The target is a response regulator from Azospirillum, possibly a single domain of it.

Target sequence: MPIRVLIIEDEPLIVLDLKAILGELGCEVAAVAGTAEEALEAAGRERLDLILADIRLPGPMDGIDAVKAIQARARIPVLFVTGNWRELRDRGLPDAMAIGKPYLPSVLRQAIQTVMGQTVTGNGR

Starting nanobody, numbered sequentially along its chain: DVQLQASGGGSVQAGGSLRLSCVASQNISRLFLMGWYRQVPGSQRERVALIFDDIKFYAGSVEGRFTISRDNAKNSIYLQMNNLKPEDSAVYYCRALDGGDYWGQGTQVTVSS

Computed backbone of the complex, before any changes:
Amino acid sequence: MPIRVLIIEDEPLIVLDLKAILGELGCEVAAVAGTAEEALEAAGRERLDLILADIRLPGPMDGIDAVKAIQARARIPVLFVTGNWRELRDRGLPDAMAIGKPYLPSVLRQAIQTVMGQTVTGNGR
Amino acid sequence: DVQLQASGGGSVQAGGSLRLSCVASQNISRLFLMGWYRQVPGSQRERVALIFDDIKFYAGSVEGRFTISRDNAKNSIYLQMNNLKPEDSAVYYCRALDGGDYWGQGTQVTVSS
């Protein structure tokens, strides 16, 4: 079964770029969420293997809020697509995997493979 | 599978209040997300309120007037609707998301001028 991905991102061109890279990796985009509430709905509806998340979203909850809420109920690996590592640290995610914008496609591919490698091999702590 | 039974609809004058109830067939503390949606004939269902643990979301059109809550002991969620307006008239549905997408049968709310 292909790896099923939730994209949390409100910028359509970035979504298209992420979809292209995920397609090259053989991943399936199970959902795209432009708001935190859409992300919560998608996570409740879909079996997900990976979340790609931006921090900035319209509305009262942002991408960090969405990821924290989802991870409270489901152990899904997350890759943040953000240059704001300070905000991740300050909001209780100091070890979160992240890459900055603008990103090189090769860097994004490697980050996804790293996060998914942790998931594939992650039963023995 | 989750079965949902919605109730509490009725007719009320503008400015009035109603309380909707939704009883689930499973322990709601284990469900991922529950919420209330509404539909006017000829339109798509729209999100009204969501509840996920202690996190609550409201559509802008109802914020400040509606309150979603849950009672785990009664396996129920509620929608307290205050200061009702004619545009709140719709069939209200409860929904549960927990690996699947489950809907109640709906309850009619009618708000007259």
């Amino acid at each position: 079964m292909p790896i099923r991905v939730l994209i949390i991102e409100d910028e359509p061109l970035i979504v298209l770029d992420l979809k292209a890279i995920l397609g090259e990796l053989g991943c399936e985009v199970a959902a795209v969420a432009g708001t935190a509430e859409e992300a919560l709905e998608a996570a409740g509806r879909e079996r997900l293997d990976l979340i790609l998340a931006d921090i900035r979203l319209p509305g009262p909850m942002d991408g960090i809020d969405a990821v924290k809420a989802i991870q409270a109920r489901a152990r899904i690996p997350v890759l943040f697509v953000t240059g704001n590592w300070r905000e991740l640290r300050d909001r209780g995610l100091p070890d979160a995997m992240a890459i900055g914008k603008p990103y090189l496609p090769s860097v994004l591919r490697q980050a996804i493979q790293t996060v998914m490698g942790q998931t594939v091999t992650g039963n023995g702590r | 599978d989750v079965q949902l039974q919605a109730s509490g609809g009725g007719s009320v004058q503008a400015g009035g209040s109603l309380r909707l109830s939704c009883v689930a067939s499973q322990n709601i503390s284990r469900l991922f997300l529950m919420g209330w949606y509404r539909q006017v004939p000829g339109s798509q269902r729209e999100r009204v309120a969501l509840i996920f643990d202690d996190i609550k979301f409201y559509a802008g059109s109802v914020e400040g007037r509606f309150t979603i809550s849950r009672d785990n002991a009664k396996n129920s969620i509620y929608l307290q609707m205050n200061n009702l307006k004619p545009e709140d008239s719709a069939v209200y549905y409860c929904r549960a998301l927990d690996g699947g997408d489950y809907w109640g049968q709906g309850t009619q709310v009618t708000v007259s001028s």

All structures and binding outcomes here are computed predictions, and none has been tested at the bench.

The first mutant, F32H, alters the binder's CDR1, where Phe32 rests against the target's Ala43, Gly44 and Arg73. It is predicted to bind far more weakly than the starting design, which remains the current lead. The model finds no reliable placement for the mutant. Histidine is smaller and more polar than phenylalanine, and probably covers this patch of helix less well.

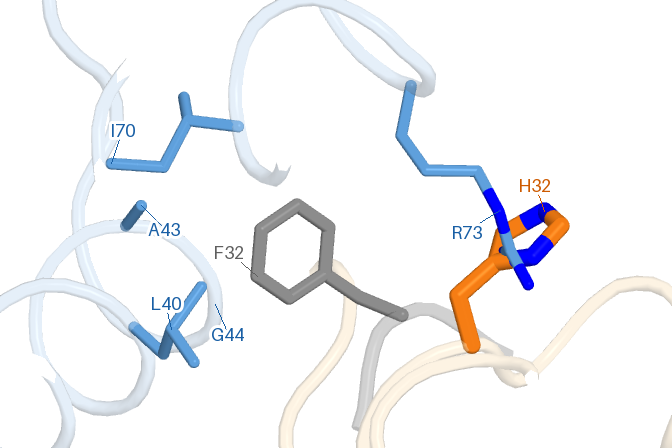
F32H overlaid on the earlier pose near target Leu40, Ala43, Gly44, Ile70 and Arg73, with the old side chain gray, the new one orange and target residues blue. Throughout, dashed lines are the polar contacts of just the one model drawn; the text follows the consensus of the predictions, so the two can differ.

K56I replaces a CDR2 lysine that makes no consistent contact with the target. The edit is expected to help, and this mutant becomes the current lead. Ile56 also stays off the target, although the binder's Asp101 now lies against target Arg45. Direct contacts do not explain the gain; a β-branched residue may steady the neighbouring binder residues that do reach the target.

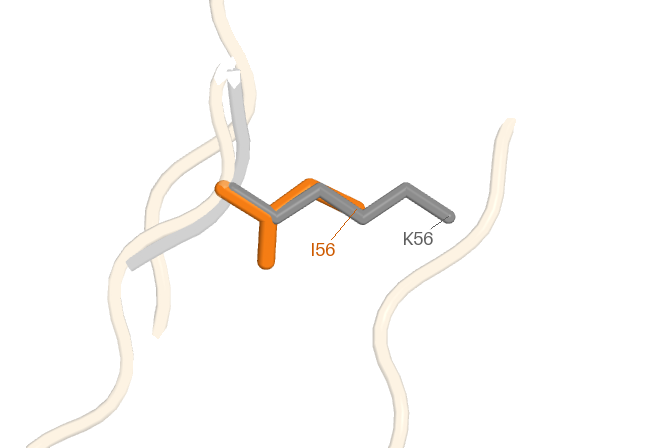
K56I, with no target residue close enough to be drawn.

F32D+L97H+D101W changes Phe32, which covers target Ala43, Gly44 and Arg73, along with Leu97 and Asp101 in CDR3. Leu97 touches target Glu41, Gly44 and Arg45, and Asp101 touches Arg45. By the model, the mutant is much less likely to bind, and no trustworthy pose emerges. Putting polar groups in place of hydrophobic ones may be costly, as may removing an acid beside an arginine, but the effects cannot be separated here.

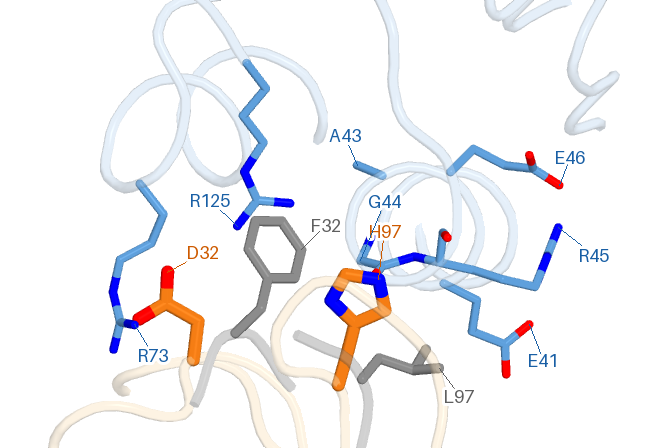
F32D and L97H overlaid on the earlier pose, with target residues including Glu41, Gly44, Arg45 and Arg73.

F32W enlarges the binder's ring over target Ala43, Gly44 and Arg73. It is predicted to stabilize the complex and joins K56I in the current lead. Trp32 keeps those contacts, reaches target Ile70 and Ala74, and hydrogen-bonds to the backbone of Leu40, while its own backbone bonds to Arg73. The indole probably suits this site because it offers a broad nonpolar face together with an NH donor. That seems to outweigh losses in CDR3, where Leu97 leaves target Arg45 and Asp98 gives up a backbone hydrogen bond to Gly44.

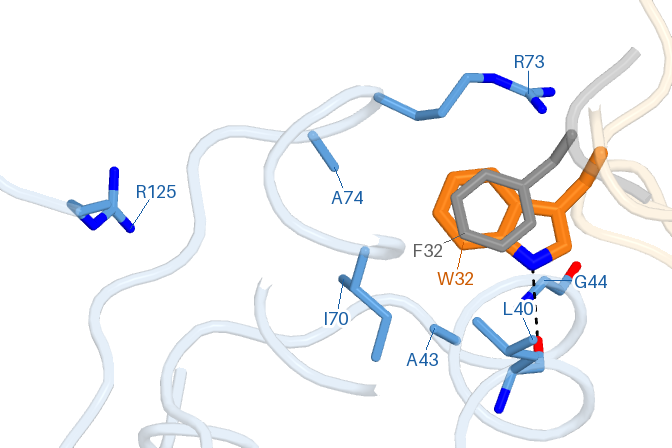
F32W among target residues including Leu40, Ala43, Gly44, Ile70, Arg73 and Ala74.

W32Y+F57Y+G99R alters that tryptophan, seated between target Leu40 and Arg73, along with Phe57 and Gly99. Phe57 in CDR2 lies on target Ala36, Glu37, Leu40 and Met61, and Gly99 in CDR3 shares a backbone hydrogen bond with Gly44. The combination is expected to hurt badly. Tyr32 still bonds to the Leu40 backbone but loses Ile70, Ala74 and the hydrogen bond to Arg73. Tyr57 trades Ala36 and Leu40 for Pro60, and Arg99 keeps the backbone bond. The binder's Leu33 and Leu50 leave target Glu41, while its Arg47 settles against it. Looser packing may contribute, though no single edit can be blamed.

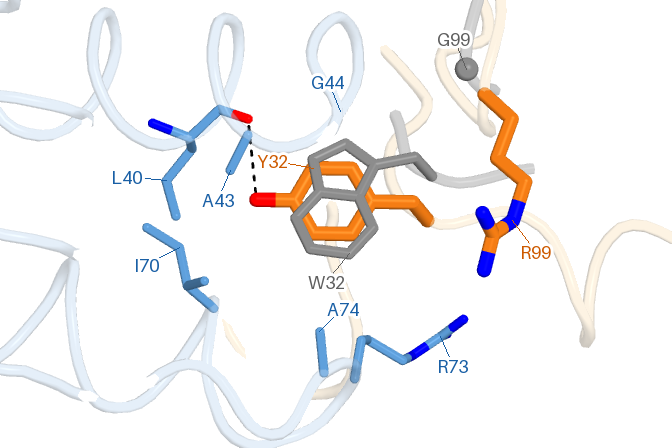
W32Y and G99R, with target Leu40, Ala43, Gly44, Ile70, Arg73 and Ala74.

In F52H+F57I+R95Y, the replaced residues are Phe52 in CDR2, which sits on target Leu40, Ala69 and Arg73; Phe57, on Ala36, Glu37, Leu40 and Met61; and Arg95 in CDR3, which forms a salt bridge with Glu41 near the like-charged Arg45. Predicted binding is far weaker. The nanobody adopts a different pose, with His52 grazing target Asp10 and Pro12, Ile57 on Pro12 and Leu13, and Tyr95 on Leu16. The move suggests that the original site no longer holds the binder once these phenyl rings and the salt bridge are gone together.

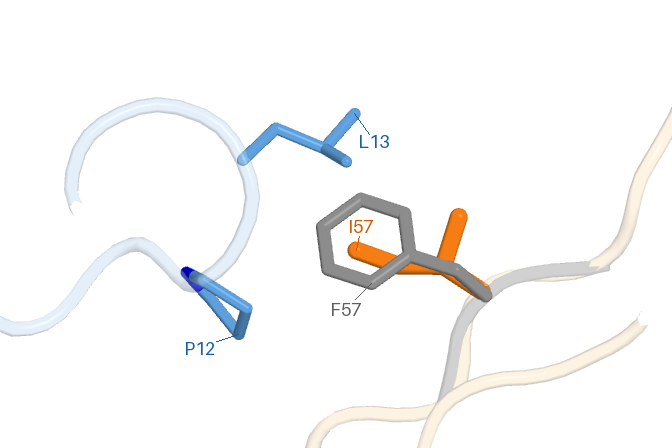
F57I in the superimposed binders, beside target Pro12 and Leu13.

W32Q+L33I+R95K replaces Trp32, wedged between target Leu40 and Arg73; its CDR1 neighbour Leu33, which touches Leu40 and Glu41; and Arg95, the partner of Glu41. The mutant is predicted to destabilize the complex severely, and its position on the target is unresolved. Loss of the indole is a plausible cause, but the conservative edits could matter too: isoleucine branches closer to the backbone than leucine, and lysine lacks arginine's forked set of hydrogen-bond donors.

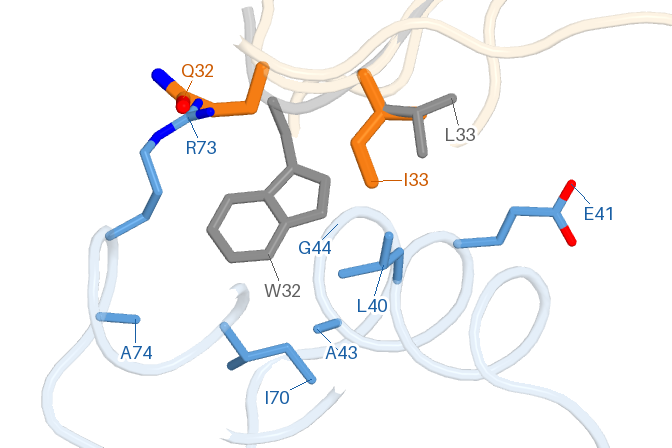
W32Q and L33I overlaid on the earlier pose, with target residues including Leu40, Glu41, Ile70 and Arg73.

F52D puts an acid in place of the binder's ring on target Leu40, Ala69 and Arg73. It is predicted to be very harmful. Asp52 only brushes Arg73. The binder's Phe57 also loses Ala36 and Leu40, and Leu50 loses Glu41, although Ile55 picks up Ala69. A nearby arginine is apparently not enough to make this a good site for an acid, and the position seems to need nonpolar bulk.

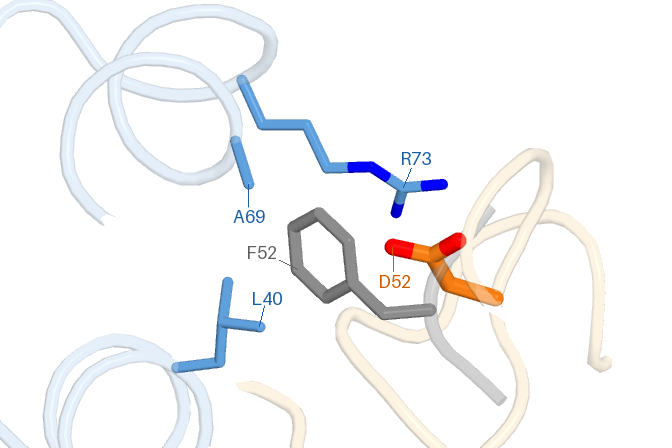
F52D beside target Leu40, Ala69 and Arg73.

Next door in CDR2, D53V replaces an aspartate that both leans on target Arg73 and forms a salt bridge with it. The model makes this mutant less likely to bind. Val53 still touches the arginine but cannot pair with its charge, which probably accounts for the loss. Arg73 thus appears to favor rings along its length and an acid at its tip.

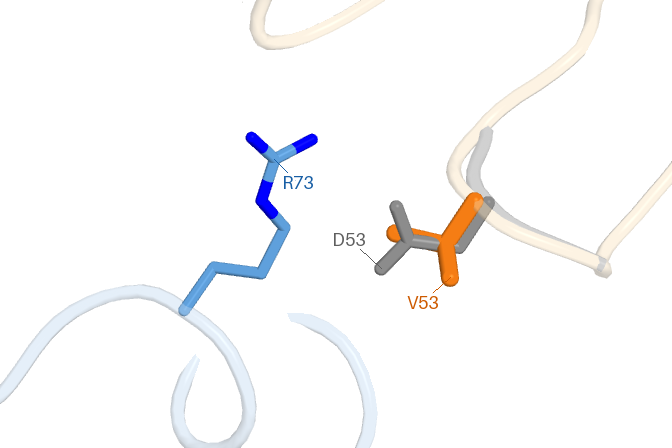
D53V beside target Arg73.

F57L shortens the binder side chain lying across target Ala36, Glu37, Leu40 and Met61. The edit is predicted to be harmless, with no clear gain, so the current lead keeps Phe57. Leu57 retains Glu37 and Met61 but lets go of Ala36 and Leu40, and the binder's Leu50 slips off Glu41. These lost contacts seem to contribute little, and an aromatic ring appears optional here.

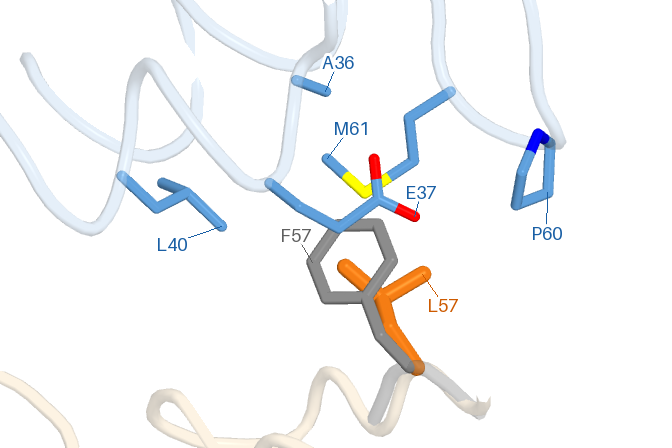
F57L with target Ala36, Glu37, Leu40, Pro60 and Met61.

L97V trims the CDR3 leucine that rests on target Glu41 and Gly44. Predicted binding is about the same, and the edit is not carried forward. Val97 keeps Gly44 and exchanges Glu41 for Arg45. This stretch of helix seems to accept aliphatic side chains of different lengths.

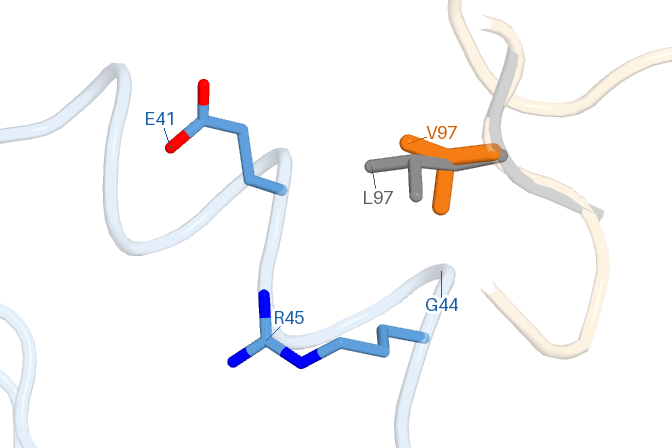
L97V with target Glu41, Gly44 and Arg45.

R95P replaces the binder arginine that pairs with target Glu41 while sitting close to Arg45. It is expected to hurt greatly, and the model cannot settle on a pose. Any relief of repulsion from Arg45 is apparently outweighed. Proline removes both the salt bridge and a backbone NH at the base of CDR3, so the cost may lie in charge, loop shape or both.

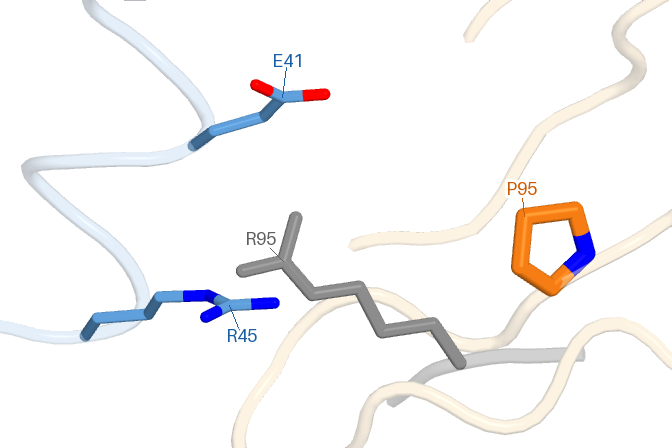
R95P with target Glu41 and Arg45.

L31T+I55L+G99P touches every CDR. The backbone of Leu31 hydrogen-bonds to target Arg73, Ile55 lies on Met61, and Gly99 bonds backbone to backbone with Gly44. This mutant is predicted to bind much more weakly, with no dependable pose. Proline is a reasonable suspect, since it restricts the backbone and cannot donate a hydrogen bond, but none of these edits is tested alone.

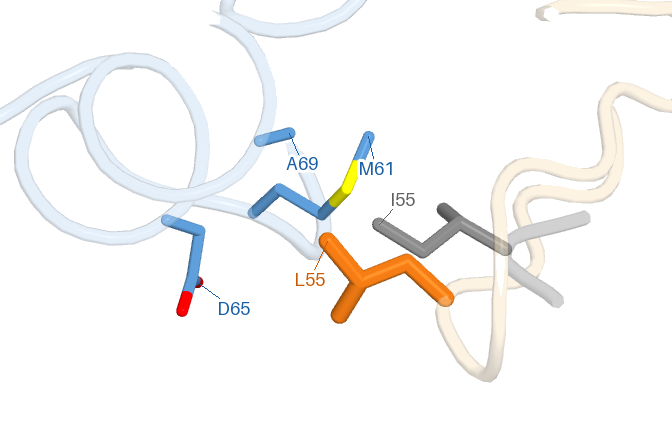
I55L with target Met61, Asp65 and Ala69.

F57L+L97I+G100I changes Phe57, on target Ala36, Glu37, Leu40 and Met61; Leu97, on Glu41 and Gly44; and Gly100 in CDR3, which only skims Gly44. The mutant is predicted to bind more tightly and becomes the current lead, with all its edits retained. Leu57 touches Glu37 and Met61, and the binder's Leu50 again leaves Glu41. Ile97 spans Glu41, Gly44 and Arg45, while Ile100 still hardly meets the target. Because F57L alone is neutral, the gain probably involves the CDR3 edits, through broader packing or a stiffer loop, though neither can be credited individually.

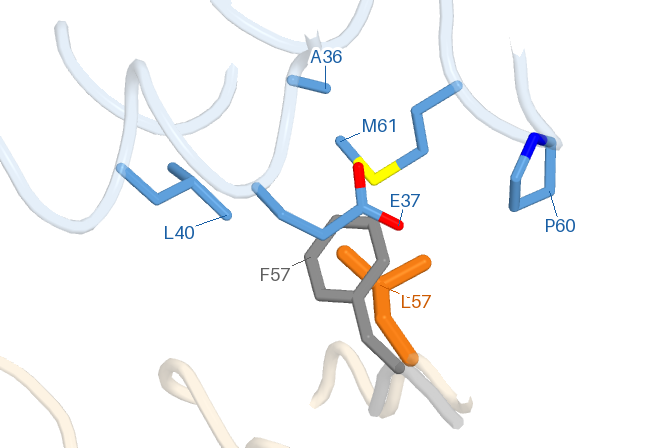
F57L beside target Ala36, Glu37, Leu40, Pro60 and Met61.

W32R exchanges the indole that bonds to the backbone of target Leu40 and contacts Ala43, Gly44, Ile70, Arg73 and Ala74. A large destabilization of the complex is predicted, and no convincing pose remains. Arginine is long and can donate hydrogen bonds, but it lacks the broad nonpolar face and would bring positive charge next to target Arg73.

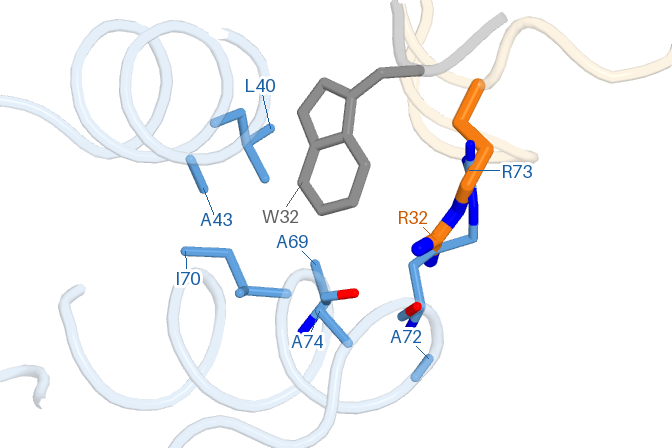
W32R overlaid on the earlier pose, with target residues including Leu40, Ala43, Ile70 and Arg73.

L50D replaces a CDR2 leucine resting against target Glu37. The edit is predicted to be strongly harmful. Asp50 sits close to both Glu37 and Glu41, the binder's Arg47 loses its salt bridge to Glu41, and Leu33 comes away from Leu40 and Glu41. Repulsion between the acids probably disturbs this whole part of the interface.

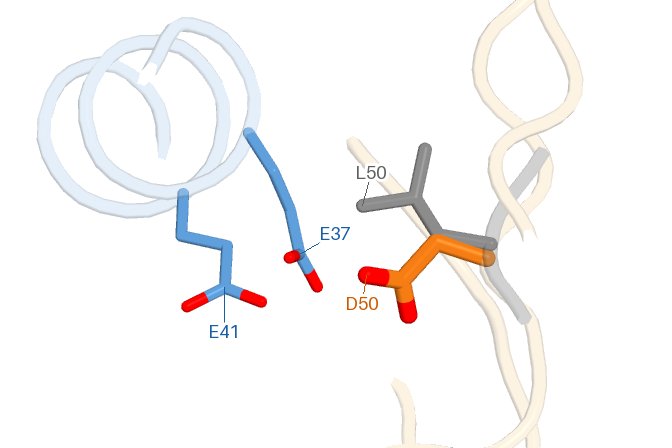
L50D with target Glu37 and Glu41.

L50V+F52L+D101N alters Leu50, on target Glu37; Phe52, on Leu40, Ala69 and Arg73; and Asp101, which in the current lead touches Arg45 and forms a salt bridge with it. By the model, binding becomes far less likely, and the placement of the nanobody is uncertain. Each edit is chemically modest, but together they shrink hydrophobic side chains and remove a charge pair, any of which could be responsible.

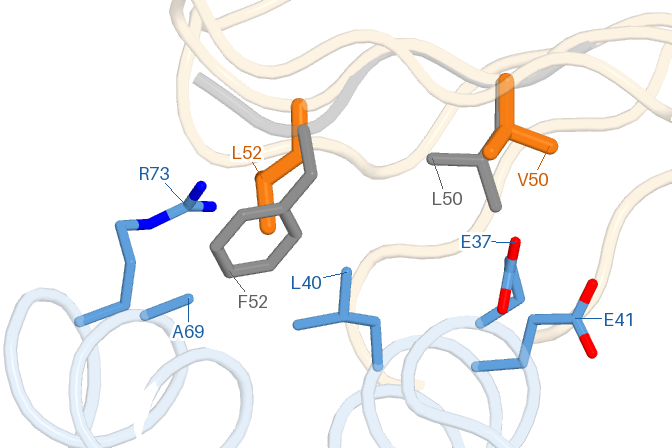
F52L and L50V overlaid on the earlier pose, with target Glu37, Leu40, Glu41, Ala69 and Arg73.

D101W, now on its own, replaces the binder's acidic partner for target Arg45. Much weaker binding is predicted, without a credible pose. Tryptophan can stack against arginine, but here that apparently does not replace the salt bridge, and its bulk may also disturb CDR3. The result fits the other mutants that lose Asp101.

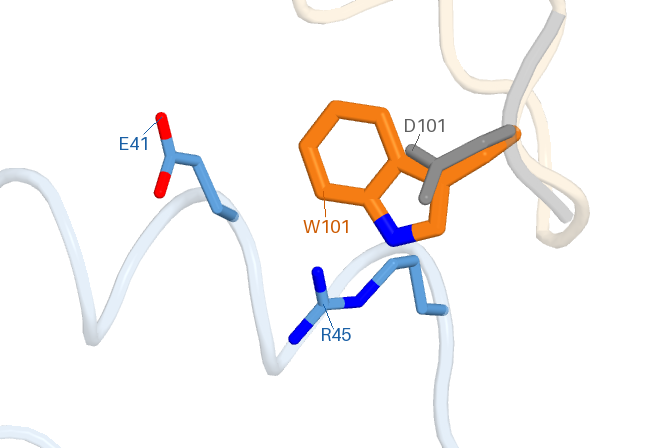
D101W overlaid on the earlier pose, with target Glu41 and Arg45.

L33R puts a positive charge in place of the CDR1 leucine on target Leu40 and Glu41. It is expected to hurt severely, and the model yields no well-defined complex. Although Glu41 is acidic, the binder's Tyr37, Arg47 and Arg95 already engage it. Another arginine probably crowds that group while giving up nonpolar contact with Leu40.

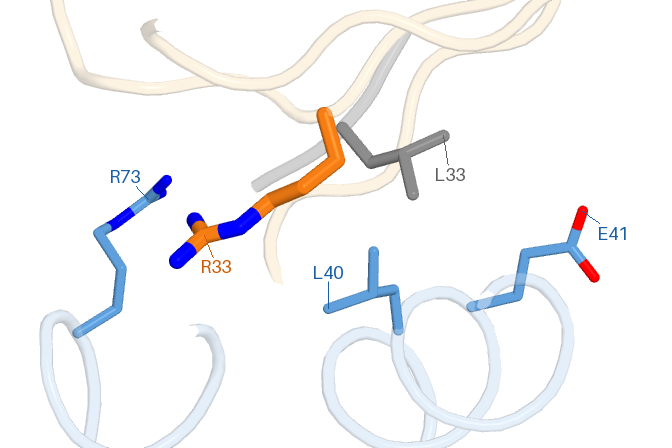
L33R overlaid on the earlier pose, with target Leu40, Glu41 and Arg73.

The best design overall is F32W+K56I+F57L+L97I+G100I. It is predicted to bind far more tightly than the starting nanobody, and its interface is modelled with confidence.

Final sequence: DVQLQASGGGSVQAGGSLRLSCVASQNISRLWLMGWYRQVPGSQRERVALIFDDIILYAGSVEGRFTISRDNAKNSIYLQMNNLKPEDSAVYYCRAIDGIDYWGQGTQVTVSS

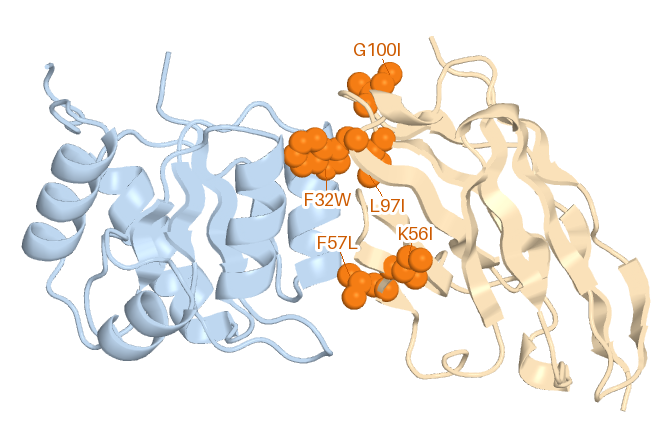
The final complex, with the target pale blue, the binder pale orange and the side chains that differ from the start as orange spheres.

Against this target, the predictions favor hydrophobic cover of the helical surface between Leu40 and Arg73, flanked by complementary charges. Binder position 32 does best with tryptophan, which reaches target Ile70 and Ala74 and bonds to the Leu40 backbone. Phe52 and Leu33 complete the cover over Leu40, and Leu50 lies against Glu37. Around them, the binder's Asp53 pairs with target Arg73, Asp101 with Arg45, and Arg47 and Arg95 with Glu41. Framework Tyr37 also hydrogen-bonds to Glu41, and the backbones of Leu31 and Gly99 bond to target Arg73 and Gly44.

There is more freedom at binder position 57, which accepts phenylalanine or leucine, and at 97, which accepts leucine, valine or isoleucine. Isoleucine at 56 is predicted to help without steadily touching the target. The predictions disfavor small polar or charged residues at 32, charges at 33, 50 or 52 even when an opposite target charge is near, proline at 95, and the loss of either Asp53 or Asp101.